Nanobody binding to a Parcubacteria plasmid stabilization protein

Target, a plasmid stabilization protein from the Parcubacteria group (possibly one domain of it): MAKYIVLTTSLFDREAGKLAKFHRNITDVLSSVIFVLENDPFNNSRHYDIRKLESVKHGEGQFRIRLGQWRIRYDVEDDKVILYSFRDRKEGY

Starting nanobody: EVQLVESGGGTVQPGGSLRLSCEVSGTGFEIISMGWDRQAPGKQRELVATINGDGITNYADSVKGRFAISRDKDKNTVYLEMNNLKPEDTAVYYCDVRYLDESRGRFLRSWGQGTQVTVSS

Backbone model:
Amino acid sequence: MAKYIVLTTSLFDREAGKLAKFHRNITDVLSSVIFVLENDPFNNSRHYDIRKLESVKHGEGQFRIRLGQWRIRYDVEDDKVILYSFRDRKEGY
Amino acid sequence: EVQLVESGGGTVQPGGSLRLSCEVSGTGFEIISMGWDRQAPGKQRELVATINGDGITNYADSVKGRFAISRDKDKNTVYLEMNNLKPEDTAVYYCDVRYLDESRGRFLRSWGQGTQVTVSS
Repeated sequence: MAKYIVLTTSLFDREAGKLAKFHRNITDVLSSVIFVLENDPFNNSRHYDIRKLESVKHGEGQFRIRLGQWRIRYDVEDDKVILYSFRDRKEGY
Repeated sequence: EVQLVESGGGTVQPGGSLRLSCEVSGTGFEIISMGWDRQAPGKQRELVATINGDGITNYADSVKGRFAISRDKDKNTVYLEMNNLKPEDTAVYYCDVRYLDESRGRFLRSWGQGTQVTVSS
């Protein structure tokens, strides 16, 4: 049940593309993350590895979803989810 | 960059059915998800349905149970079967494809030109 429109920034798009050159699973990770965030970006189901980063301002990616080694930062604005960054866990947030 | 060719729109009476299709062509890309958005006059564009590479589907509440999304894995073609159409379904429907462009090394999203669906009594 999709309730949210997922949008990306140009930085996110470039980071995902660069990671895809070295990691074959990036398309699967993106597919999974987009599905989750279209339905449950606040993790009301408590099924996902999503955390609100209290020290981060809205508009700077207050939420983080983790899937394996991968971390995606995002915000939620009304019915939109905006993806800001896509990182390997060893690169930080 | 991919090319998107939409078809299947038209005018139908309430309760009628339509089937939209969108063929994705080009080289050097990998599809992440396919789907449909729509925009009625004076309204914001909204997500209608998506289908990912594993065949998992997602629908807006307003169309669930009436619309069915599917894809032809061999042709990179996505379909939207619309049943029991209502006047509030009147909109321009856009094919919405997310993909990895191998030559540019970027995650990209493309929309088709749009196809008009009109449901009128």

The site is mostly helical, spanning target residues Phe12 to Asn39, with a strand (Ile5 to Thr8) and the N-terminus alongside. The nanobody starts with CDR1 near target Thr27, CDR2 near Phe35, and CDR3 reaching the strand and the helix around Asp13. Residues are numbered sequentially along each chain, without an antibody numbering scheme.

All structures and binding effects described here are computational predictions, not measurements. Each candidate mutates the incumbent, the best nanobody so far, and is compared with it.

Leu100→Trp in CDR3 is predicted to destabilize the complex severely. Leucine rests against target Ala20, whereas the tryptophan candidate has no reliable pose. The large, rigid indole probably cannot fit there, and leucine stays.

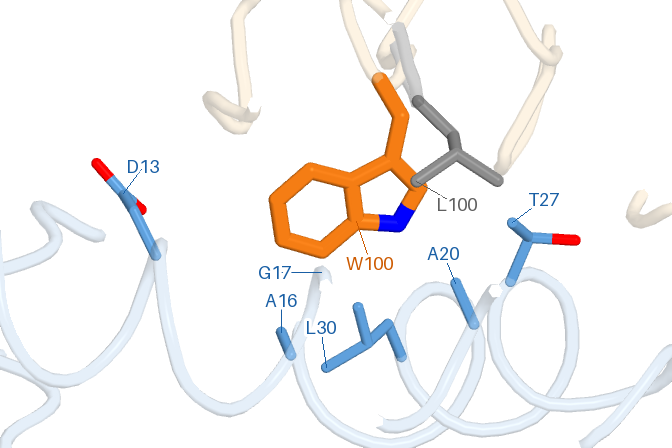
Leu100→Trp, with the old side chain gray, the new one orange and target residues blue, including Ala20, Thr27 and Leu30. The close-ups each come from a single predicted structure, whose polar contacts are dashed; a bond that most other predictions lack is treated as absent in the text.

With Glu102→Phe, also in CDR3, predicted affinity rises sharply. Glutamate makes no stable contact with the target, and phenylalanine only grazes target Ala20, so the contacts do not explain a gain this large. This candidate becomes the incumbent.

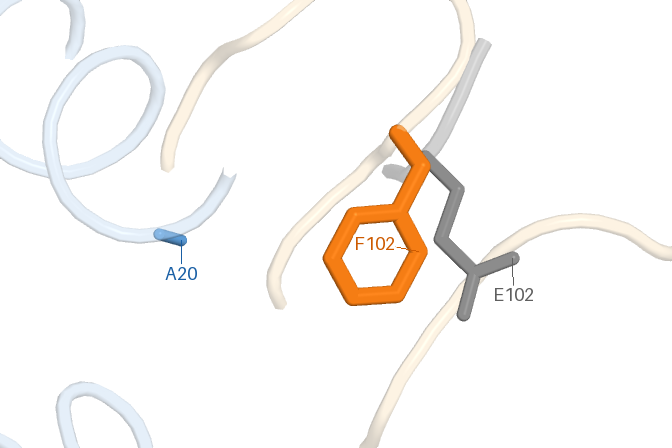
Glu102→Phe with target Ala20.

Glu30→Pro in CDR1, together with Gly53→Gln in CDR2, is strongly disfavored by the calculation. In the incumbent, Glu30 lies against target Thr27 and hydrogen-bonds to it, while Gly53 skims target Ser31. The pair leaves no dependable pose and is dropped. Proline cannot make that side-chain bond, and replacing glycine may strain a turn, but the effects cannot be separated.

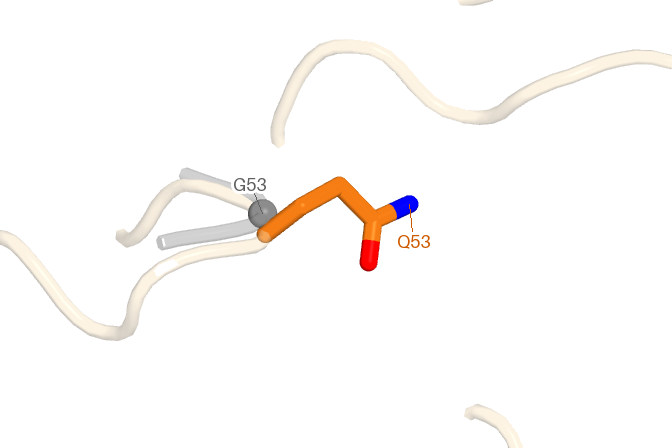
Gly53→Gln, overlaid on the earlier design's pose, with no target residue close enough to draw.

Thr57→Asp in CDR2 leaves predicted affinity about the same. Both side chains only brush target Phe35, which suggests a peripheral position with room for a charge. Threonine stays.

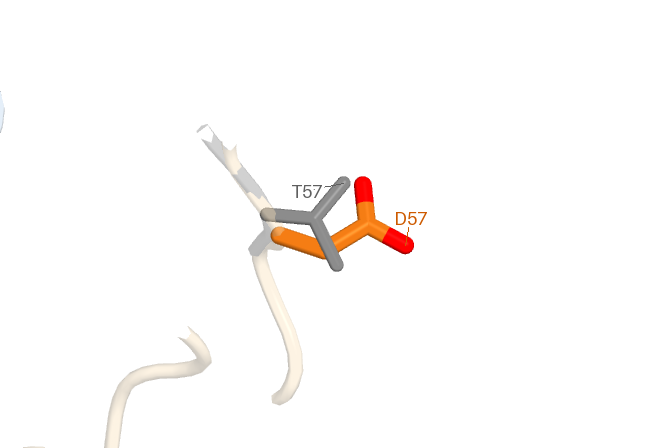
Thr57→Asp, with no target residue near enough to show.

The Ile32→Gly candidate, mutated in CDR1, is predicted to bind far more weakly. Isoleucine sits against target Thr27, Leu30 and Ser31, and with glycine the model finds no convincing pose. Removing the side chain probably leaves that helix face uncovered and loosens the loop. The mutation is discarded.

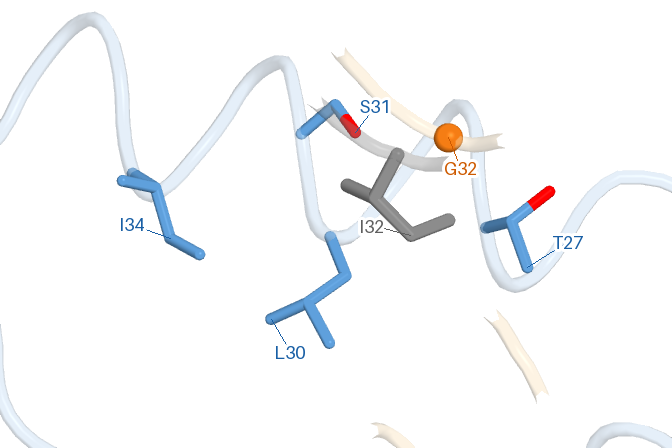
Ile32→Gly with target Thr27, Leu30, Ser31 and Ile34.

Asn52→Phe in CDR2 makes the modelled interaction stronger. Asparagine's hydrogen bond to target Ser31 gives way to a ring lying across Ser31, Ile34 and Phe35, and nanobody Arg98 gains a salt bridge with target Glu38. Covering this largely hydrophobic patch appears to be worth more than the polar bond. Phe52 joins the incumbent.

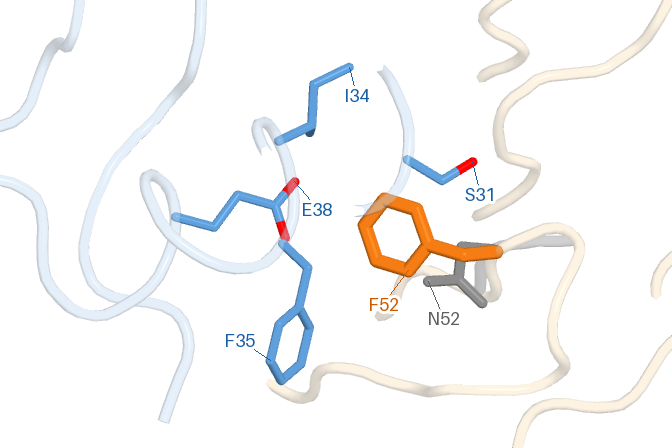
Asn52→Phe with target Ser31, Ile34, Phe35 and Glu38.

For Leu100→Met in CDR3, the calculation shows no clear preference. Leucine now touches target Ala20 and Leu30, while methionine keeps Ala20 and trades Leu30 for Ala16 and Gly17. A flexible hydrophobic chain of similar size seems to adapt where tryptophan cannot. Leucine is retained.

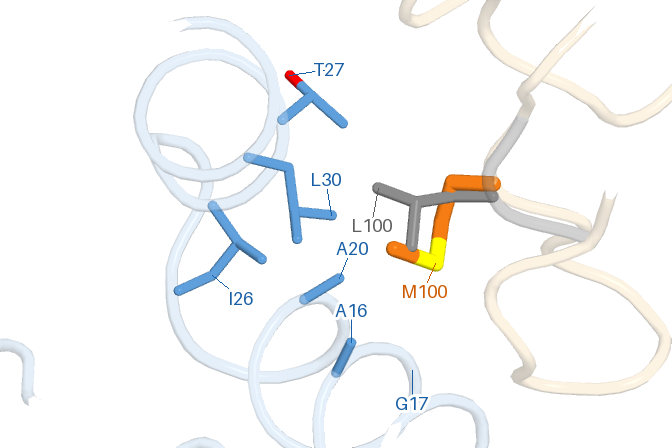
Leu100→Met with target Ala16, Gly17, Ala20 and Leu30.

Ile32→Val in CDR1, combined with Gly105→Asp in CDR3, is predicted to stabilize the complex. Valine keeps isoleucine's contacts with target Thr27, Leu30 and Ser31, and its backbone now hydrogen-bonds to Ser31. Glycine only skims the helix from target Asp13 to Lys21, whereas aspartate leans on Lys21 and forms a salt bridge with it. Nanobody Leu100 also gains contact with target Ile26 and Thr27. Both mutations enter the incumbent, though neither can be credited alone.

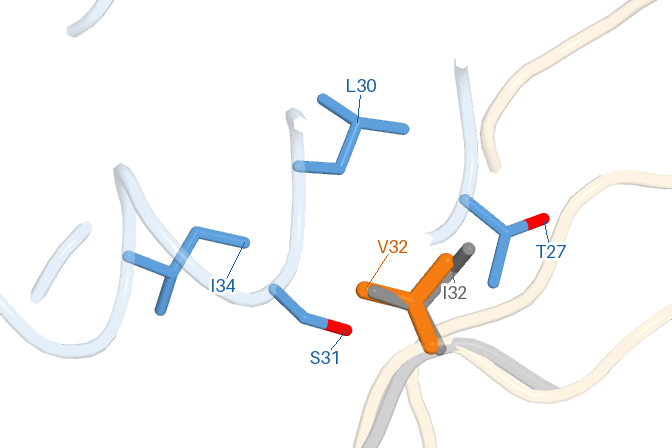
Ile32→Val with target Thr27, Leu30, Ser31 and Ile34.

Predicted affinity falls steeply with Asp105→Arg in CDR3. The salt bridge is replaced by a positive charge close to target Lys21, and nanobody Lys64 loses contact with target Met1. Turning attraction into repulsion is the likely cause, so aspartate remains.

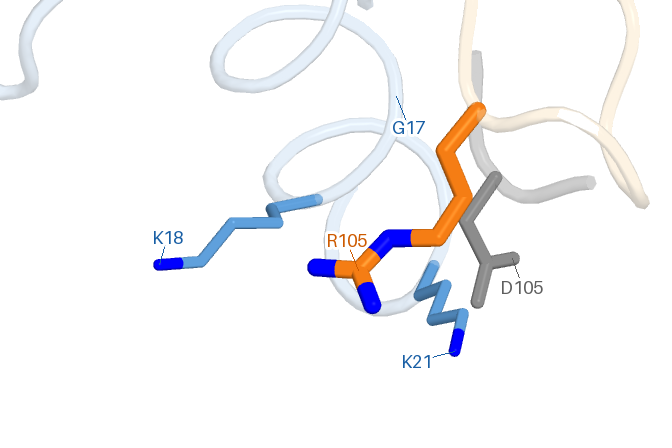
Asp105→Arg with target Gly17, Lys18 and Lys21.

Phe52→Tyr in CDR2 has little effect on the modelled interaction. The ring still covers target Ser31 and Phe35, losing Ile34 but gaining a hydrogen bond to Glu38. These changes may roughly cancel, and the incumbent keeps phenylalanine.

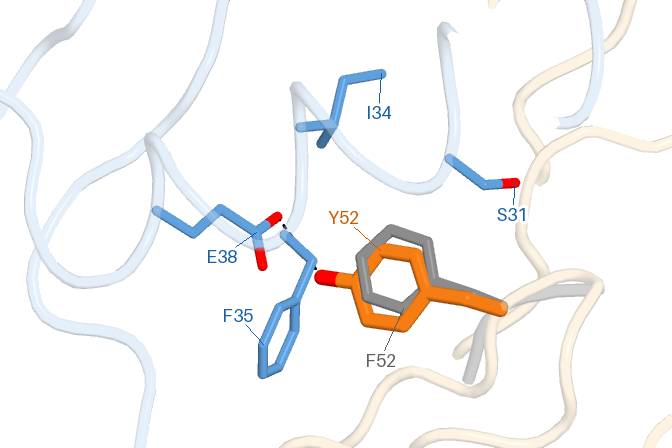
Phe52→Tyr with target Ser31, Ile34, Phe35 and Glu38.

The Glu30→Gln candidate, mutated in CDR1, is predicted to bind about as tightly as the incumbent. Glutamine preserves both the packing and the hydrogen bond with target Thr27, so the negative charge seems dispensable. Glutamate stays.

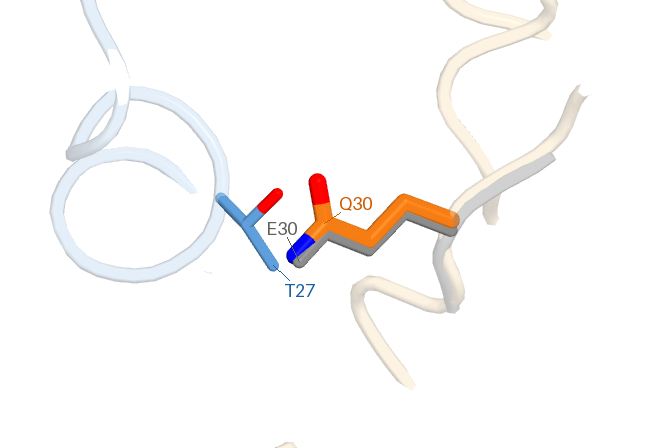
Glu30→Gln with target Thr27.

Phe107→Asp in CDR3 is predicted to destabilize the complex greatly. Phenylalanine nestles among target Thr8, Phe12, Asp13, Ala16, Leu30 and Ile34, with a backbone-to-backbone hydrogen bond to Asp13. Aspartate yields no trustworthy pose and is rejected. A small charged group is presumably ill suited to this mostly nonpolar pocket, particularly beside an acidic residue.

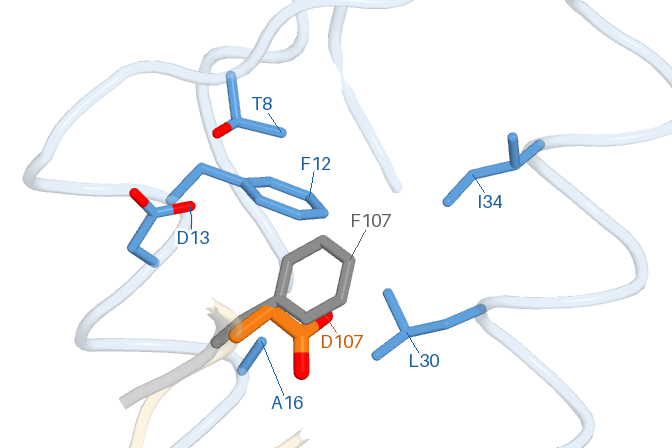
Phe107→Asp, overlaid on the earlier design's pose, with target Thr8, Phe12, Asp13, Ala16, Leu30 and Ile34.

With Val32→Ile in CDR1 and Ile56→Glu in CDR2, the modelled interaction gets weaker. Position 32 keeps its contacts, including the backbone bond to target Ser31, and position 56 still lies against target Phe35. However, nanobody Asn58 loses its hydrogen bond to the backbone of target Ala2, and nanobody Leu100 leaves target Ile26. Glutamate may be a poor partner for an aromatic ring, or the larger isoleucine may shift the fit. The pair cannot distinguish these explanations, and neither mutation is kept.

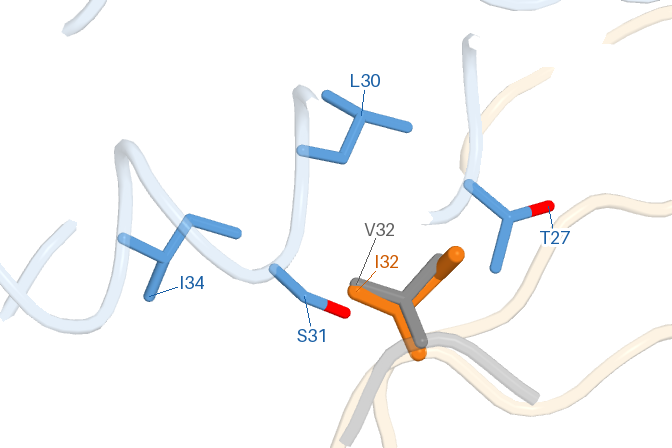
Val32→Ile with target Thr27, Leu30, Ser31 and Ile34.

The calculation heavily disfavors Phe107→Gly in CDR3. The backbone bond to target Asp13 survives, but the ring's packing is gone. The losses spread: nanobody Val32 leaves target Thr27, Leu100 leaves target Ala20, and Arg98 loses its salt bridge with target Glu38. Since glycine adds no charge, the ring itself appears to anchor the interface, and it stays.

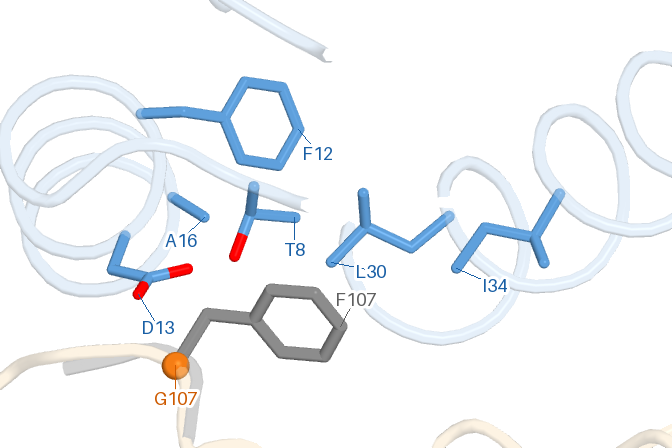
Phe107→Gly with target Thr8, Phe12, Asp13, Ala16, Leu30 and Ile34.

Predicted affinity holds steady with Asp105→Glu in CDR3. Glutamate gives up the packing against target Lys21 but keeps the salt bridge, suggesting that charge matters more here than length. Aspartate is retained.

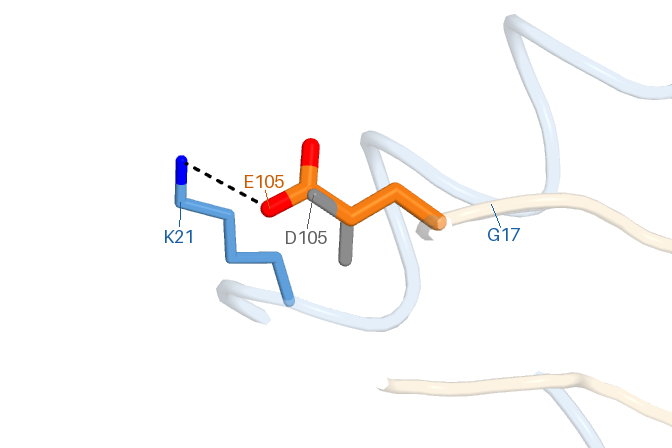
Asp105→Glu with target Gly17 and Lys21.

Thr50→Glu in CDR2 is roughly neutral in the calculation. Threonine scarcely reaches target Glu38, while glutamate puts a like charge near it, and nanobody Asn58 loses its hydrogen bond to target Asn39. The contacts do not explain why this costs so little. Threonine stays.

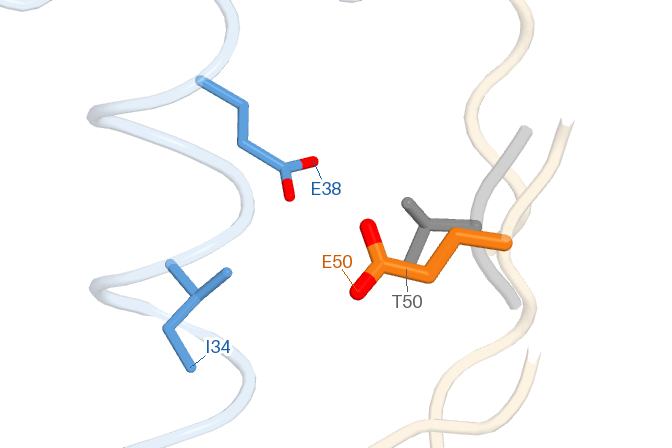
Thr50→Glu with target Ile34 and Glu38.

Arg106→Leu in CDR3 leaves the predicted stability of the complex essentially unchanged. Both residues lie against target Arg14, and leucine removes the like-charge pairing. That repulsion may be mild, perhaps screened by solvent. The incumbent keeps arginine.

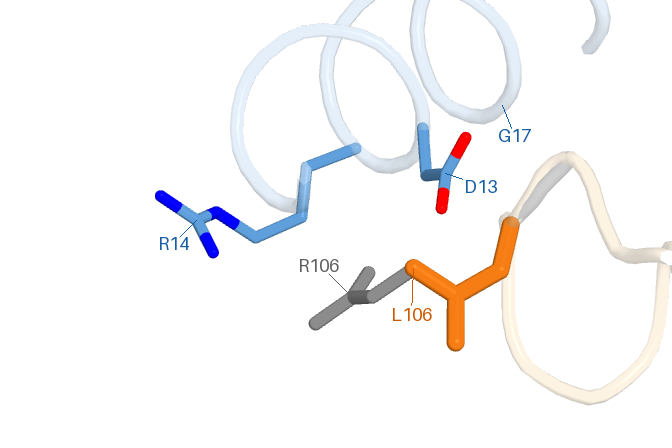
Arg106→Leu with target Asp13, Arg14 and Gly17.

The best design overall carries Ile32→Val, Asn52→Phe, Glu102→Phe and Gly105→Asp. It is predicted to bind far more tightly than the starting nanobody, and its interface is modelled with confidence.

Final nanobody: EVQLVESGGGTVQPGGSLRLSCEVSGTGFEIVSMGWDRQAPGKQRELVATIFGDGITNYADSVKGRFAISRDKDKNTVYLEMNNLKPEDTAVYYCDVRYLDFSRDRFLRSWGQGTQVTVSS

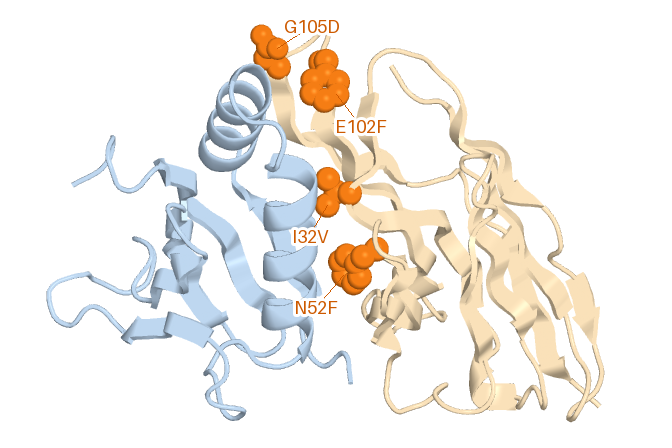
The whole final complex, with the target pale blue, the nanobody pale orange and side chains that differ from the start as orange spheres.

Against this target, the predictions favor hydrophobic side chains fitted to the helical surface. Nanobody Phe107 fills the pocket beside target Phe12, Leu30 and Ile34. Position 32 suits valine or isoleucine against target Thr27 to Ser31, position 100 suits leucine or methionine beside target Ala20, and position 52 suits phenylalanine or tyrosine over target Phe35. Phenylalanine is also strongly favored over glutamate at 102, for reasons the contacts leave open.

Around this core, the predictions favor an acidic residue at 105 facing target Lys21, and accept glutamate or glutamine at 30 beside target Thr27. Nanobody Asn58, Tyr59, Arg98 and Arg109 supply further polar bonds to the target's N-terminus, strand and Glu38, though none of them is mutated here. Positions 50, 57 and 106 tolerate the substitutions tried. The calculations argue against glycine at 32 or 107, aspartate at 107, tryptophan at 100 and arginine at 105. Pro30 with Gln53, and Ile32 with Glu56, are disfavored as pairs.